An aspartate in a loop just beyond a helix sets a negative charge among alanine, leucine and proline side chains. This patch belongs to the target, phosphinothricin acetyltransferase from Actinomycetes, and the binder is a nanobody.

Target sequence: MSTIVRDAVPADAPGVAAVFEPYVRDSVVTFETDPPSVAAWESRLAADLPFVVLTVDGVVKGYAYASPWRPKPAYRHTVETTVYLSADATGQGHGRTLMARLLKRCKENGYRQAVAVVVAAPDESSLRLHEALGYEEAGRLTKVGWKQGQWLDTLLLQREL

Starting nanobody: QVQLQESGGGLVQPGGSLRLSCAASGFPIINHIMNWVRQAPEKGLEWVSAIKGPEGNTYYKDSVKGRFTVSRDNAKNTLYLQMNSLKPEDAAQYYCAKYTYIGMTLYLYRGQGTQVTVSS

This is the structural model for those sequences.
């Protein structure tokens, strides 16, 4: 069994889409309601922002990426970070490994702050992962999401790069 | 202003070769991910290949690995795609492309493209 973390390429788009789709359809942990197309993922993967994947025996089982935090130019040194793992790849330390690589790439590219937006849920695994990586809670937004017939809070988590 | 101009397309037989060029201006290509993308009639854009960073690491869509080679000349600010063993499914308008966020929006910068036609 070969587990590899590496920079993602646009050819990884189908694997990234496959990891994300179940979360869109079957959970509240993303506010997406329609999965992005493979073509949309290819475009994000072709951009100059850090994007990393984890593969197990050549199959994408997780990803993490940076995106712009907010549109105004003064925000340009801050990224939002996102991580997902296939359900069968969770609970094995892969999220920490993947996020550590992403954060290293973000620092190398000159970013100064990372923000994660985590849906508040009874399963606190995402919160604990981010805390282990040095993120701290910067705020809680109450009832800002609506999905699966419920109002949802988000936690804003932040760390310096 | 970012400008990209593709050239080198043409008509070839299956198994033939073409070398595409992309002259870039307005930015130094060494500092960015530079991509080749293509569009066949009535299809969306398809990513083909990329070259990334000062080290010049290269990446390919599986269907072109071993047949296509992306390269660049940083002094001329020019991107190349060597296409060998061309197949009918490679026929498309080819673009060099730079994907850049402005604010939250991801923009695609490309030229007008160059047509590759593969005909038996």
């Amino acid at each position: 069994m070969s587990t590899i973390v590496r920079d993602a390429v646009p050819a990884d788009a189908p694997g990234v889409a496959a990891v994300f789709e179940p979360y869109v359809r079957d959970s509240v942990v993303t506010f997406e309601t329609d999965p992005p197309s493979v073509a949309a993922w290819e475009s994000r993967l072709a951009a100059d922002l850090p994007f990393v994947v984890l593969t197990v025996d050549g199959v994408v089982k997780g990803y993490a990426y940076a995106s712009p935090w907010r549109p105004k130019p003064a925000y340009r040194h801050t990224v939002e970070t996102t991580v997902y793992l296939s359900a069968d790849a969770t609970g094995q330390g892969h999220g920490r490994t993947l996020m550590a690589r992403l954060l290293k790439r973000c620092k190398e590219n000159g970013y100064r702050q990372a923000v994660a937006v985590v849906v508040a849920a009874p399963d606190e695994s995402s919160l604990r992962l981010h805390e282990a990586l040095g993120y701290e809670e910067a705020g809680r937004l109450t009832k800002v999401g609506w999905k699966q017939g419920q109002w949802l809070d988000t936690l804003l988590l932040q760390r310096e790069l | 202003q970012v400008q990209l101009q593709e050239s080198g397309g043409g008509l070839v037989q299956p198994g033939g070769s073409l070398r595409l060029s992309c002259a870039a201006s307005g930015f130094p290509i060494i500092n960015h991910i530079m991509n080749w993308v293509r569009q066949a009639p009535e299809k969306g854009l398809e990513w083909v290949s990329a070259i990334k960073g000062p080290e010049g690491n290269t990446y390919y869509k599986d269907s072109v690995k071993g047949r296509f080679t992306v390269s660049r000349d940083n002094a001329k600010n020019t991107l190349y795609l060597q296409m060998n063993s061309l197949k009918p499914e490679d026929a498309a308008q080819y673009y060099c492309a730079k994907y850049t966020y402005i604010g939250m929006t991801l923009y695609l910068y490309r030229g007008q493209g160059t047509q590759v036609t593969v005909s038996s």

Every verdict on binding comes from a predicted interface, so structures and outcomes alike are computed, not measured. Numbering is sequential along each chain and follows no antibody scheme. Each design alters the best nanobody so far, the incumbent.

## Design 1: I33H

In CDR1, the backbone of Ile33 hydrogen-bonds to target Asp48. It seems that I33H is inconsequential for predicted binding, so the starting design stays. His33 keeps that bond, rests against Asp48 and bonds to the target's Ala47 backbone. Binder Lys52 loses its salt bridge to target Asp7, perhaps offsetting those gains.

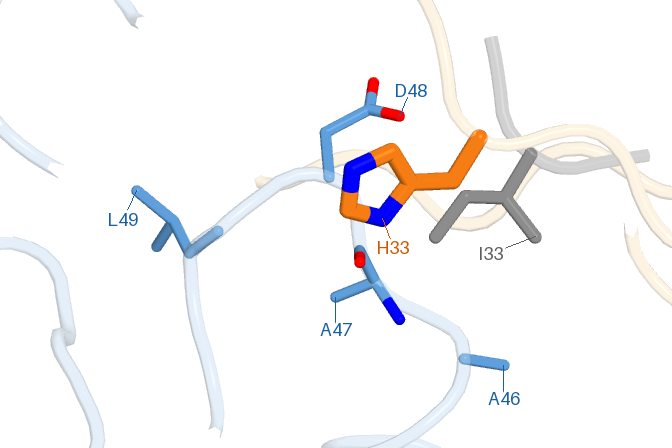
I33H, with the old side chain gray, the new one orange and target residues Ala46 to Leu49 blue. Throughout, dashed lines are the polar contacts of just the one model drawn; the description keeps to bonds found in a majority of the models.

## Design 2: I33M and M104R

Ile33 changes together with CDR3's Met104, which lies against target Pro68, Arg70 and Pro71. With I33M and M104R, the nanobody is predicted to bind more tightly and becomes the incumbent.

Met33 keeps the backbone bond and reaches target Pro10 and Ala46, while Arg104 trades its packing for a hydrogen bond to the target's Trp69 backbone. The Lys52 salt bridge again disappears. Methionine's added nonpolar contact may explain the gain, though neither substitution is isolated.

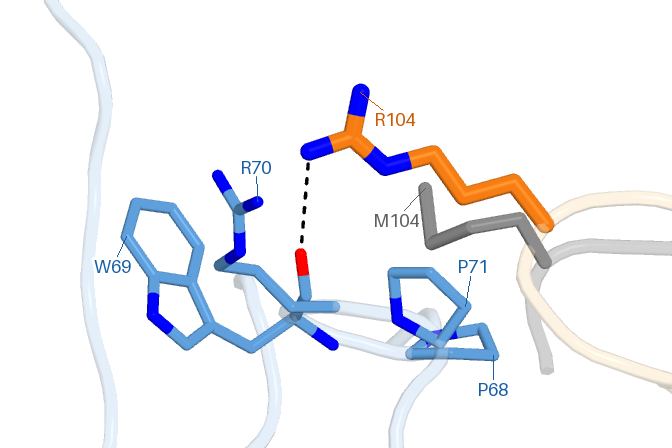
M104R beside target residues Pro68 to Pro71.

## Design 3: T100A, R104V and L108M

Of these CDR3 residues, only Arg104 steadily touches the target, at Trp69. Incorporating T100A, R104V and L108M is expected to boost affinity, and all are carried forward.

Val104 restores packing against target Pro68, Arg70 and Pro71, plausibly because a compact hydrocarbon suits proline rings. The backbone of binder Trp47 also gains a bond to target Glu42, while some contacts around Ala46 to Asp48 lapse. The credit belongs to the set.

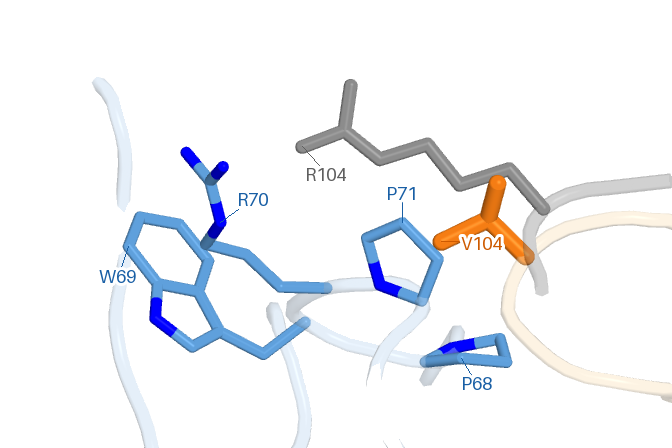
R104V beside target residues Pro68 to Pro71.

## Design 4: Y107K

CDR3's Tyr107 has no lasting contact with the target. Engineered into the incumbent, Y107K roughly preserves modelled binding and is not adopted. Lysine finds no partner either, which probably explains the indifference.

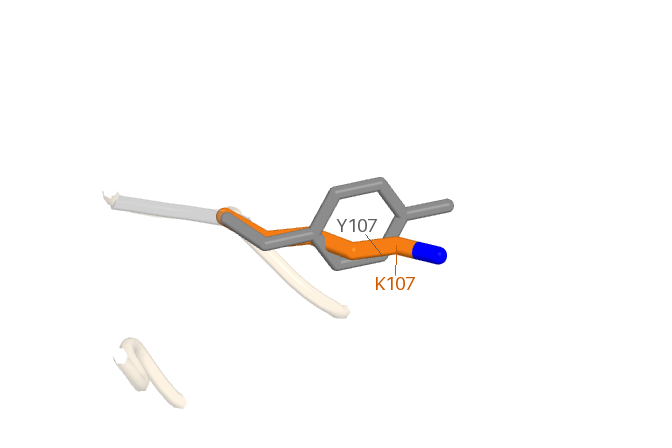
Y107K, with no target residue near enough to draw.

## Design 5: N35S, Y59L and Y101K

Binder Asn35 grazes target Pro10 and Ala46, CDR2's Tyr59 rests on Val9, and CDR3's Tyr101 covers Ala47, Leu49 and Pro68. Here is what these substitutions do together: they sharply lower predicted affinity. No reliable pose emerges, so contacts cannot explain the result, although removing two packed aromatic rings is a plausible cause.

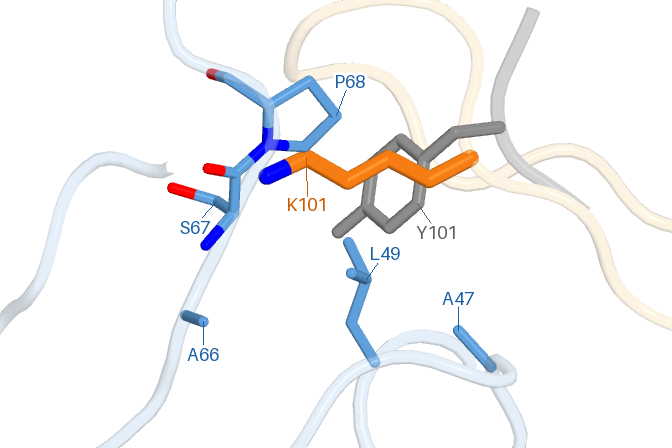
Y101K laid onto the earlier design's pose, near target Ala47, Leu49 and Pro68.

## Design 6: I29V and M33I

In CDR1, Ile29 makes no steady contact, while Met33 touches target Pro10 and Ala46. Introducing I29V and M33I greatly decreases computed affinity.

Ile33 bonds through its backbone to target Asp48 but lacks methionine's packing, and the returning Lys52 salt bridge does not rescue the design. Methionine's longer reach probably matters, though I29V may contribute.

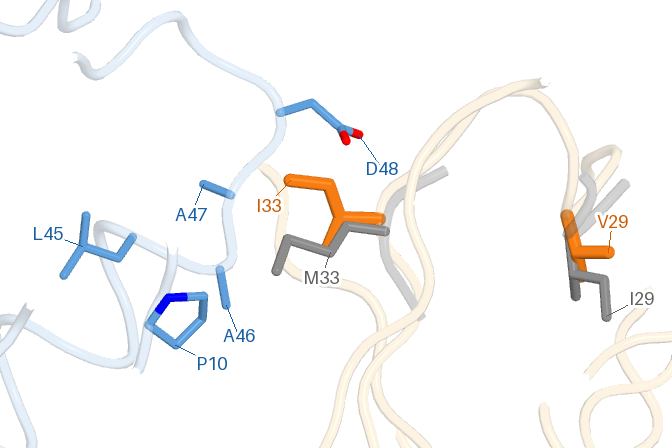
M33I and I29V, with target Pro10 and Leu45 to Asp48.

## Design 7: G103I

CDR3's Gly103 only brushes target Pro68 and Pro71. It seems that G103I, placed in the incumbent, is highly unfavorable to predicted binding. Ile103 does pack against Pro71, so the contacts leave the loss unexplained. The loop may need glycine's small size or backbone freedom.

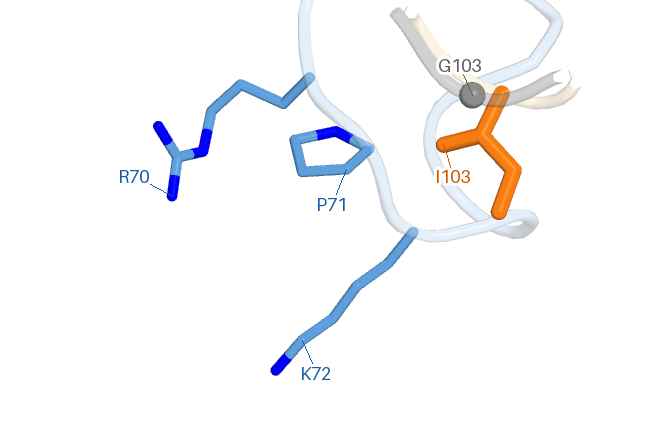
G103I beside target Arg70, Pro71 and Lys72.

## Design 8: Y99F, V104N and M108A

In CDR3, Tyr99 lies on target Ser43 and Ala46, Val104 meets Pro68, Arg70 and Pro71, and Met108 has no steady partner. With these substitutions, the nanobody is predicted to bind far more loosely.

Phe99 keeps its predecessor's contacts and adds target Ala47, but Asn104 loses Pro68, and binder Trp47 parts from Glu42. A polar amide may suit the prolines poorly, although the other substitutions could share the blame.

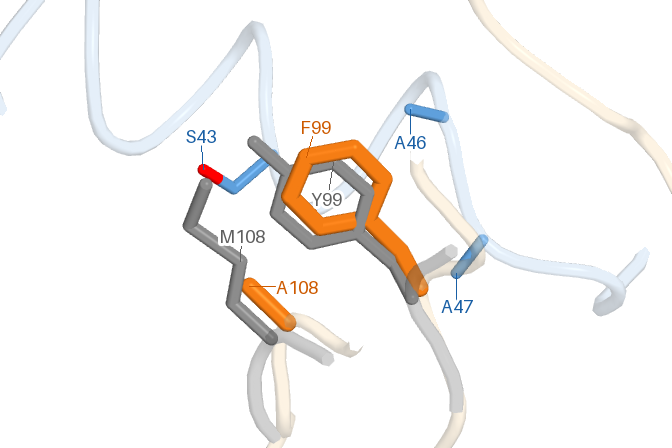
Y99F and M108A, with target Ser43, Ala46 and Ala47.

## Design 9: H32E

CDR1's His32 hydrogen-bonds to target Asp48. Here is what H32E does: it raises predicted affinity, giving a new incumbent.

Glu32 has no steady target contact, while binder Leu106 gains packing against target Ala47. Replacing an aspartate's bonding partner with another acid would ordinarily look costly. The contacts do not clearly explain the gain, which may reflect a small shift in how the nanobody sits.

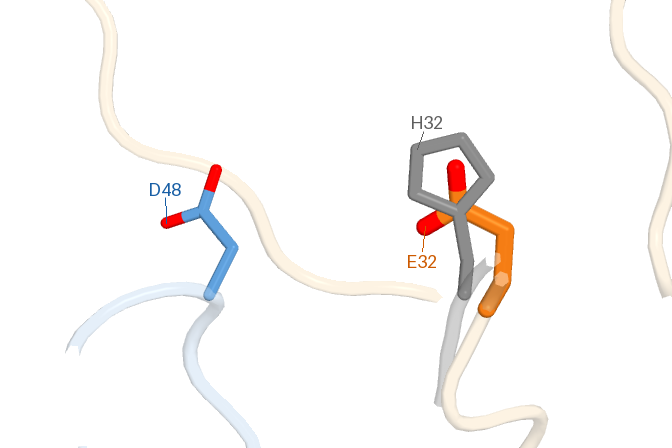
H32E near target Asp48.

## Design 10: Y101R

Binder Tyr101 covers target Ala47, Leu49 and Pro68, and its backbone bonds to Asp48. Introducing Y101R greatly decreases computed affinity. Arg101 retains only the Leu49 and Pro68 contacts. Despite the nearby aspartate, this nonpolar patch appears to prefer a ring to a flexible, positively charged chain.

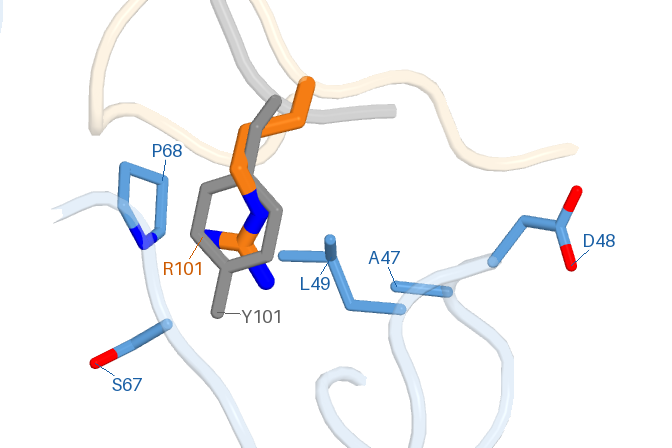
Y101R beside target Ala47 to Leu49, Ser67 and Pro68.

## Design 11: L106H

CDR3's Leu106 sits against target Ser43, Arg44 and Ala47. It seems that L106H is strongly unfavorable to modelled binding.

His106 hydrogen-bonds to the side chain and backbone of Ser43 but loses Arg44, and binder Glu32 now lies near the like-charged target Asp48. Polar groups must give up water to pair, so the new bonds may not repay the lost packing.

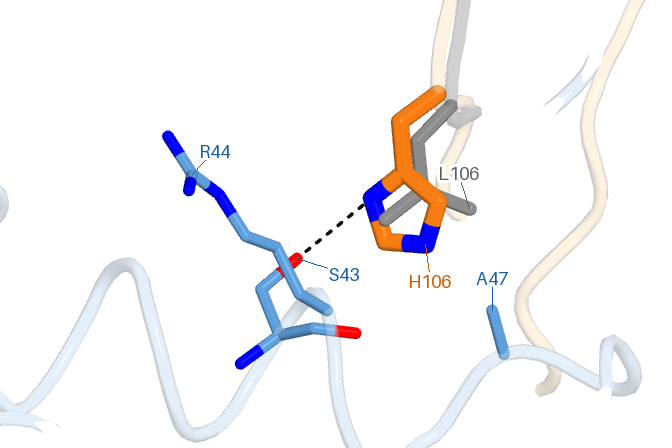
L106H beside target Ser43, Arg44 and Ala47.

## Design 12: A100T and V104I

Binder Ala100 skims target Asp48, and Val104 rests on Pro68, Arg70 and Pro71. With A100T and V104I, the nanobody is predicted to bind much like the incumbent, which stays. Thr100 adds a hydrogen bond to Asp48 without evident benefit, and Ile104 keeps valine's contacts, as their similar chemistry would suggest.

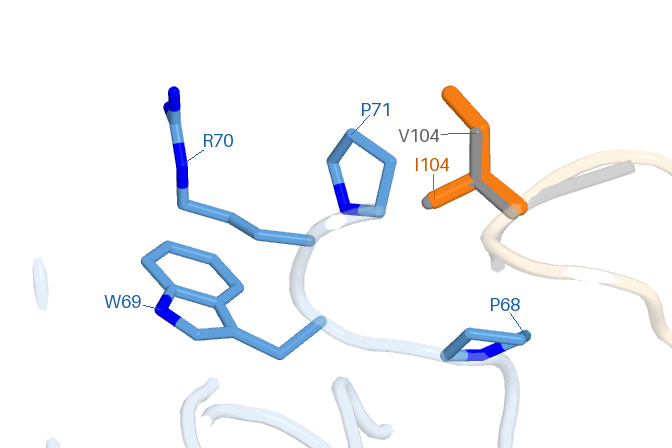
V104I beside target residues Pro68 to Pro71.

## Design 13: V104W

Binder Val104, on that same target loop, now changes alone. Incorporating V104W is expected to reduce affinity severely. Trp104 keeps the same packing partners and adds a bond to the target's Trp69 backbone, so contacts do not account for the drop. Its bulky ring may strain the fit.

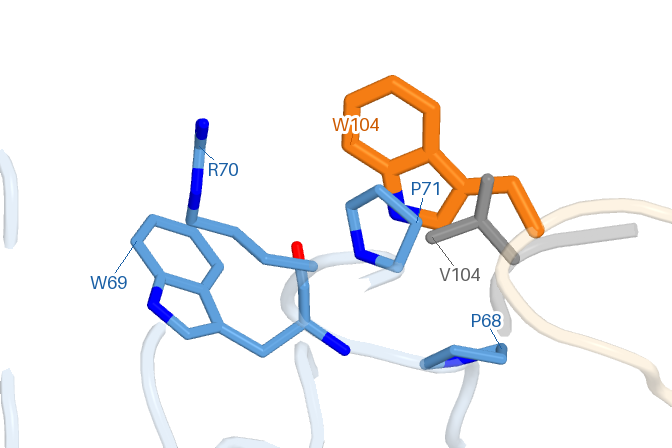
V104W beside target residues Pro68 to Pro71.

## Design 14: Y99L and G103L

Binder Tyr99 contacts target Ser43 and Ala46, while Gly103 lightly meets Pro68 and Pro71. Engineered into the incumbent, Y99L and G103L greatly loosen predicted binding. The pose is too uncertain to interpret. The result echoes G103I, but losing the aromatic ring may also matter.

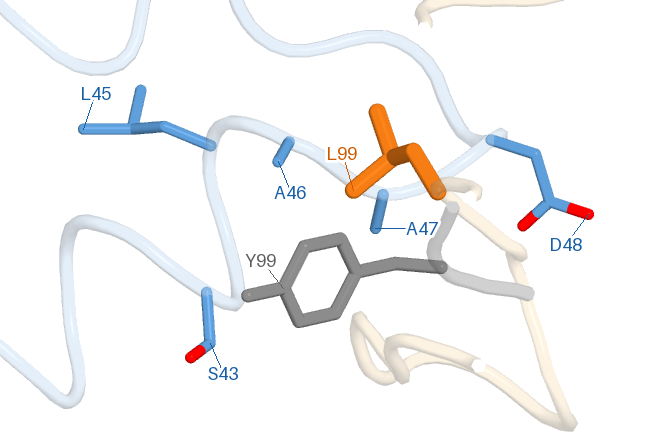
Y99L laid onto the earlier design's pose, near target Ser43 and Leu45 to Asp48.

## Design 15: L106E

Binder Leu106 packs against target Ser43, Arg44 and Ala47. Here is what L106E does: it steeply lowers predicted affinity. Glu106 hydrogen-bonds to Ser43 but loses contact with Arg44, forming no salt bridge. As with histidine, polar bonding seems a poor exchange for leucine's packing.

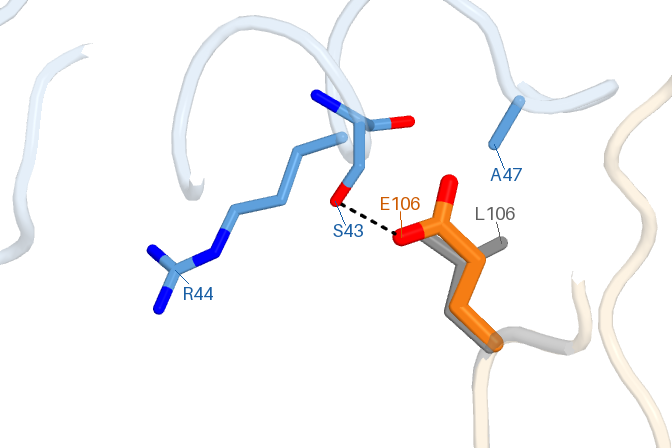
L106E beside target Ser43, Arg44 and Ala47.

## What the target wants

The overall best is Design 9, which carries H32E, I33M, T100A, M104V and L108M. Its interface is confidently modelled, and its predicted binding is far better than the starting nanobody's.

Final sequence: QVQLQESGGGLVQPGGSLRLSCAASGFPIINEMMNWVRQAPEKGLEWVSAIKGPEGNTYYKDSVKGRFTVSRDNAKNTLYLQMNSLKPEDAAQYYCAKYAYIGVTLYMYRGQGTQVTVSS

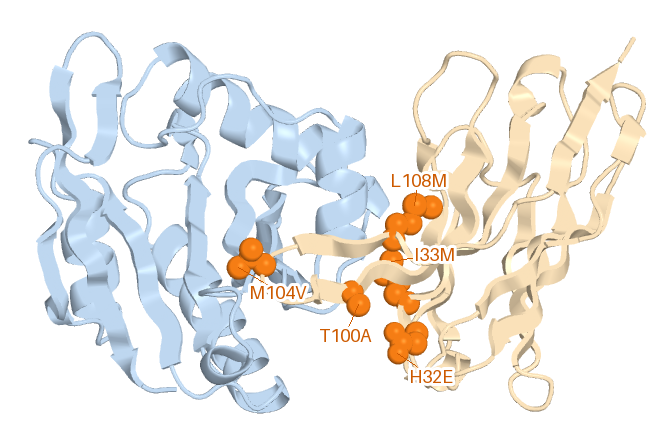
The whole final complex, with the target pale blue, the binder pale orange and side chains that differ from the start as orange spheres.

The predictions favor well-fitted, largely nonpolar packing. In CDR3, that means tyrosine at 99 against target Ser43 and Ala46, tyrosine at 101 across Ala47, Leu49 and Pro68, valine or probably isoleucine at 104 on the prolines, and leucine at 106 against Ser43, Arg44 and Ala47. Elsewhere, binder Met33, Trp47 and Tyr59 cover the target's Val9 to Ala11 stretch, Trp47 also engages Glu42, and binder Lys61 forms a salt bridge with that glutamate. Position 32 fares better as glutamate than as histidine.

The predictions disfavor bulk at binder position 103, tryptophan at 104, positive charge at 101 and polar replacements at 106. On this surface, they reward preserving the packing more reliably than adding hydrogen bonds.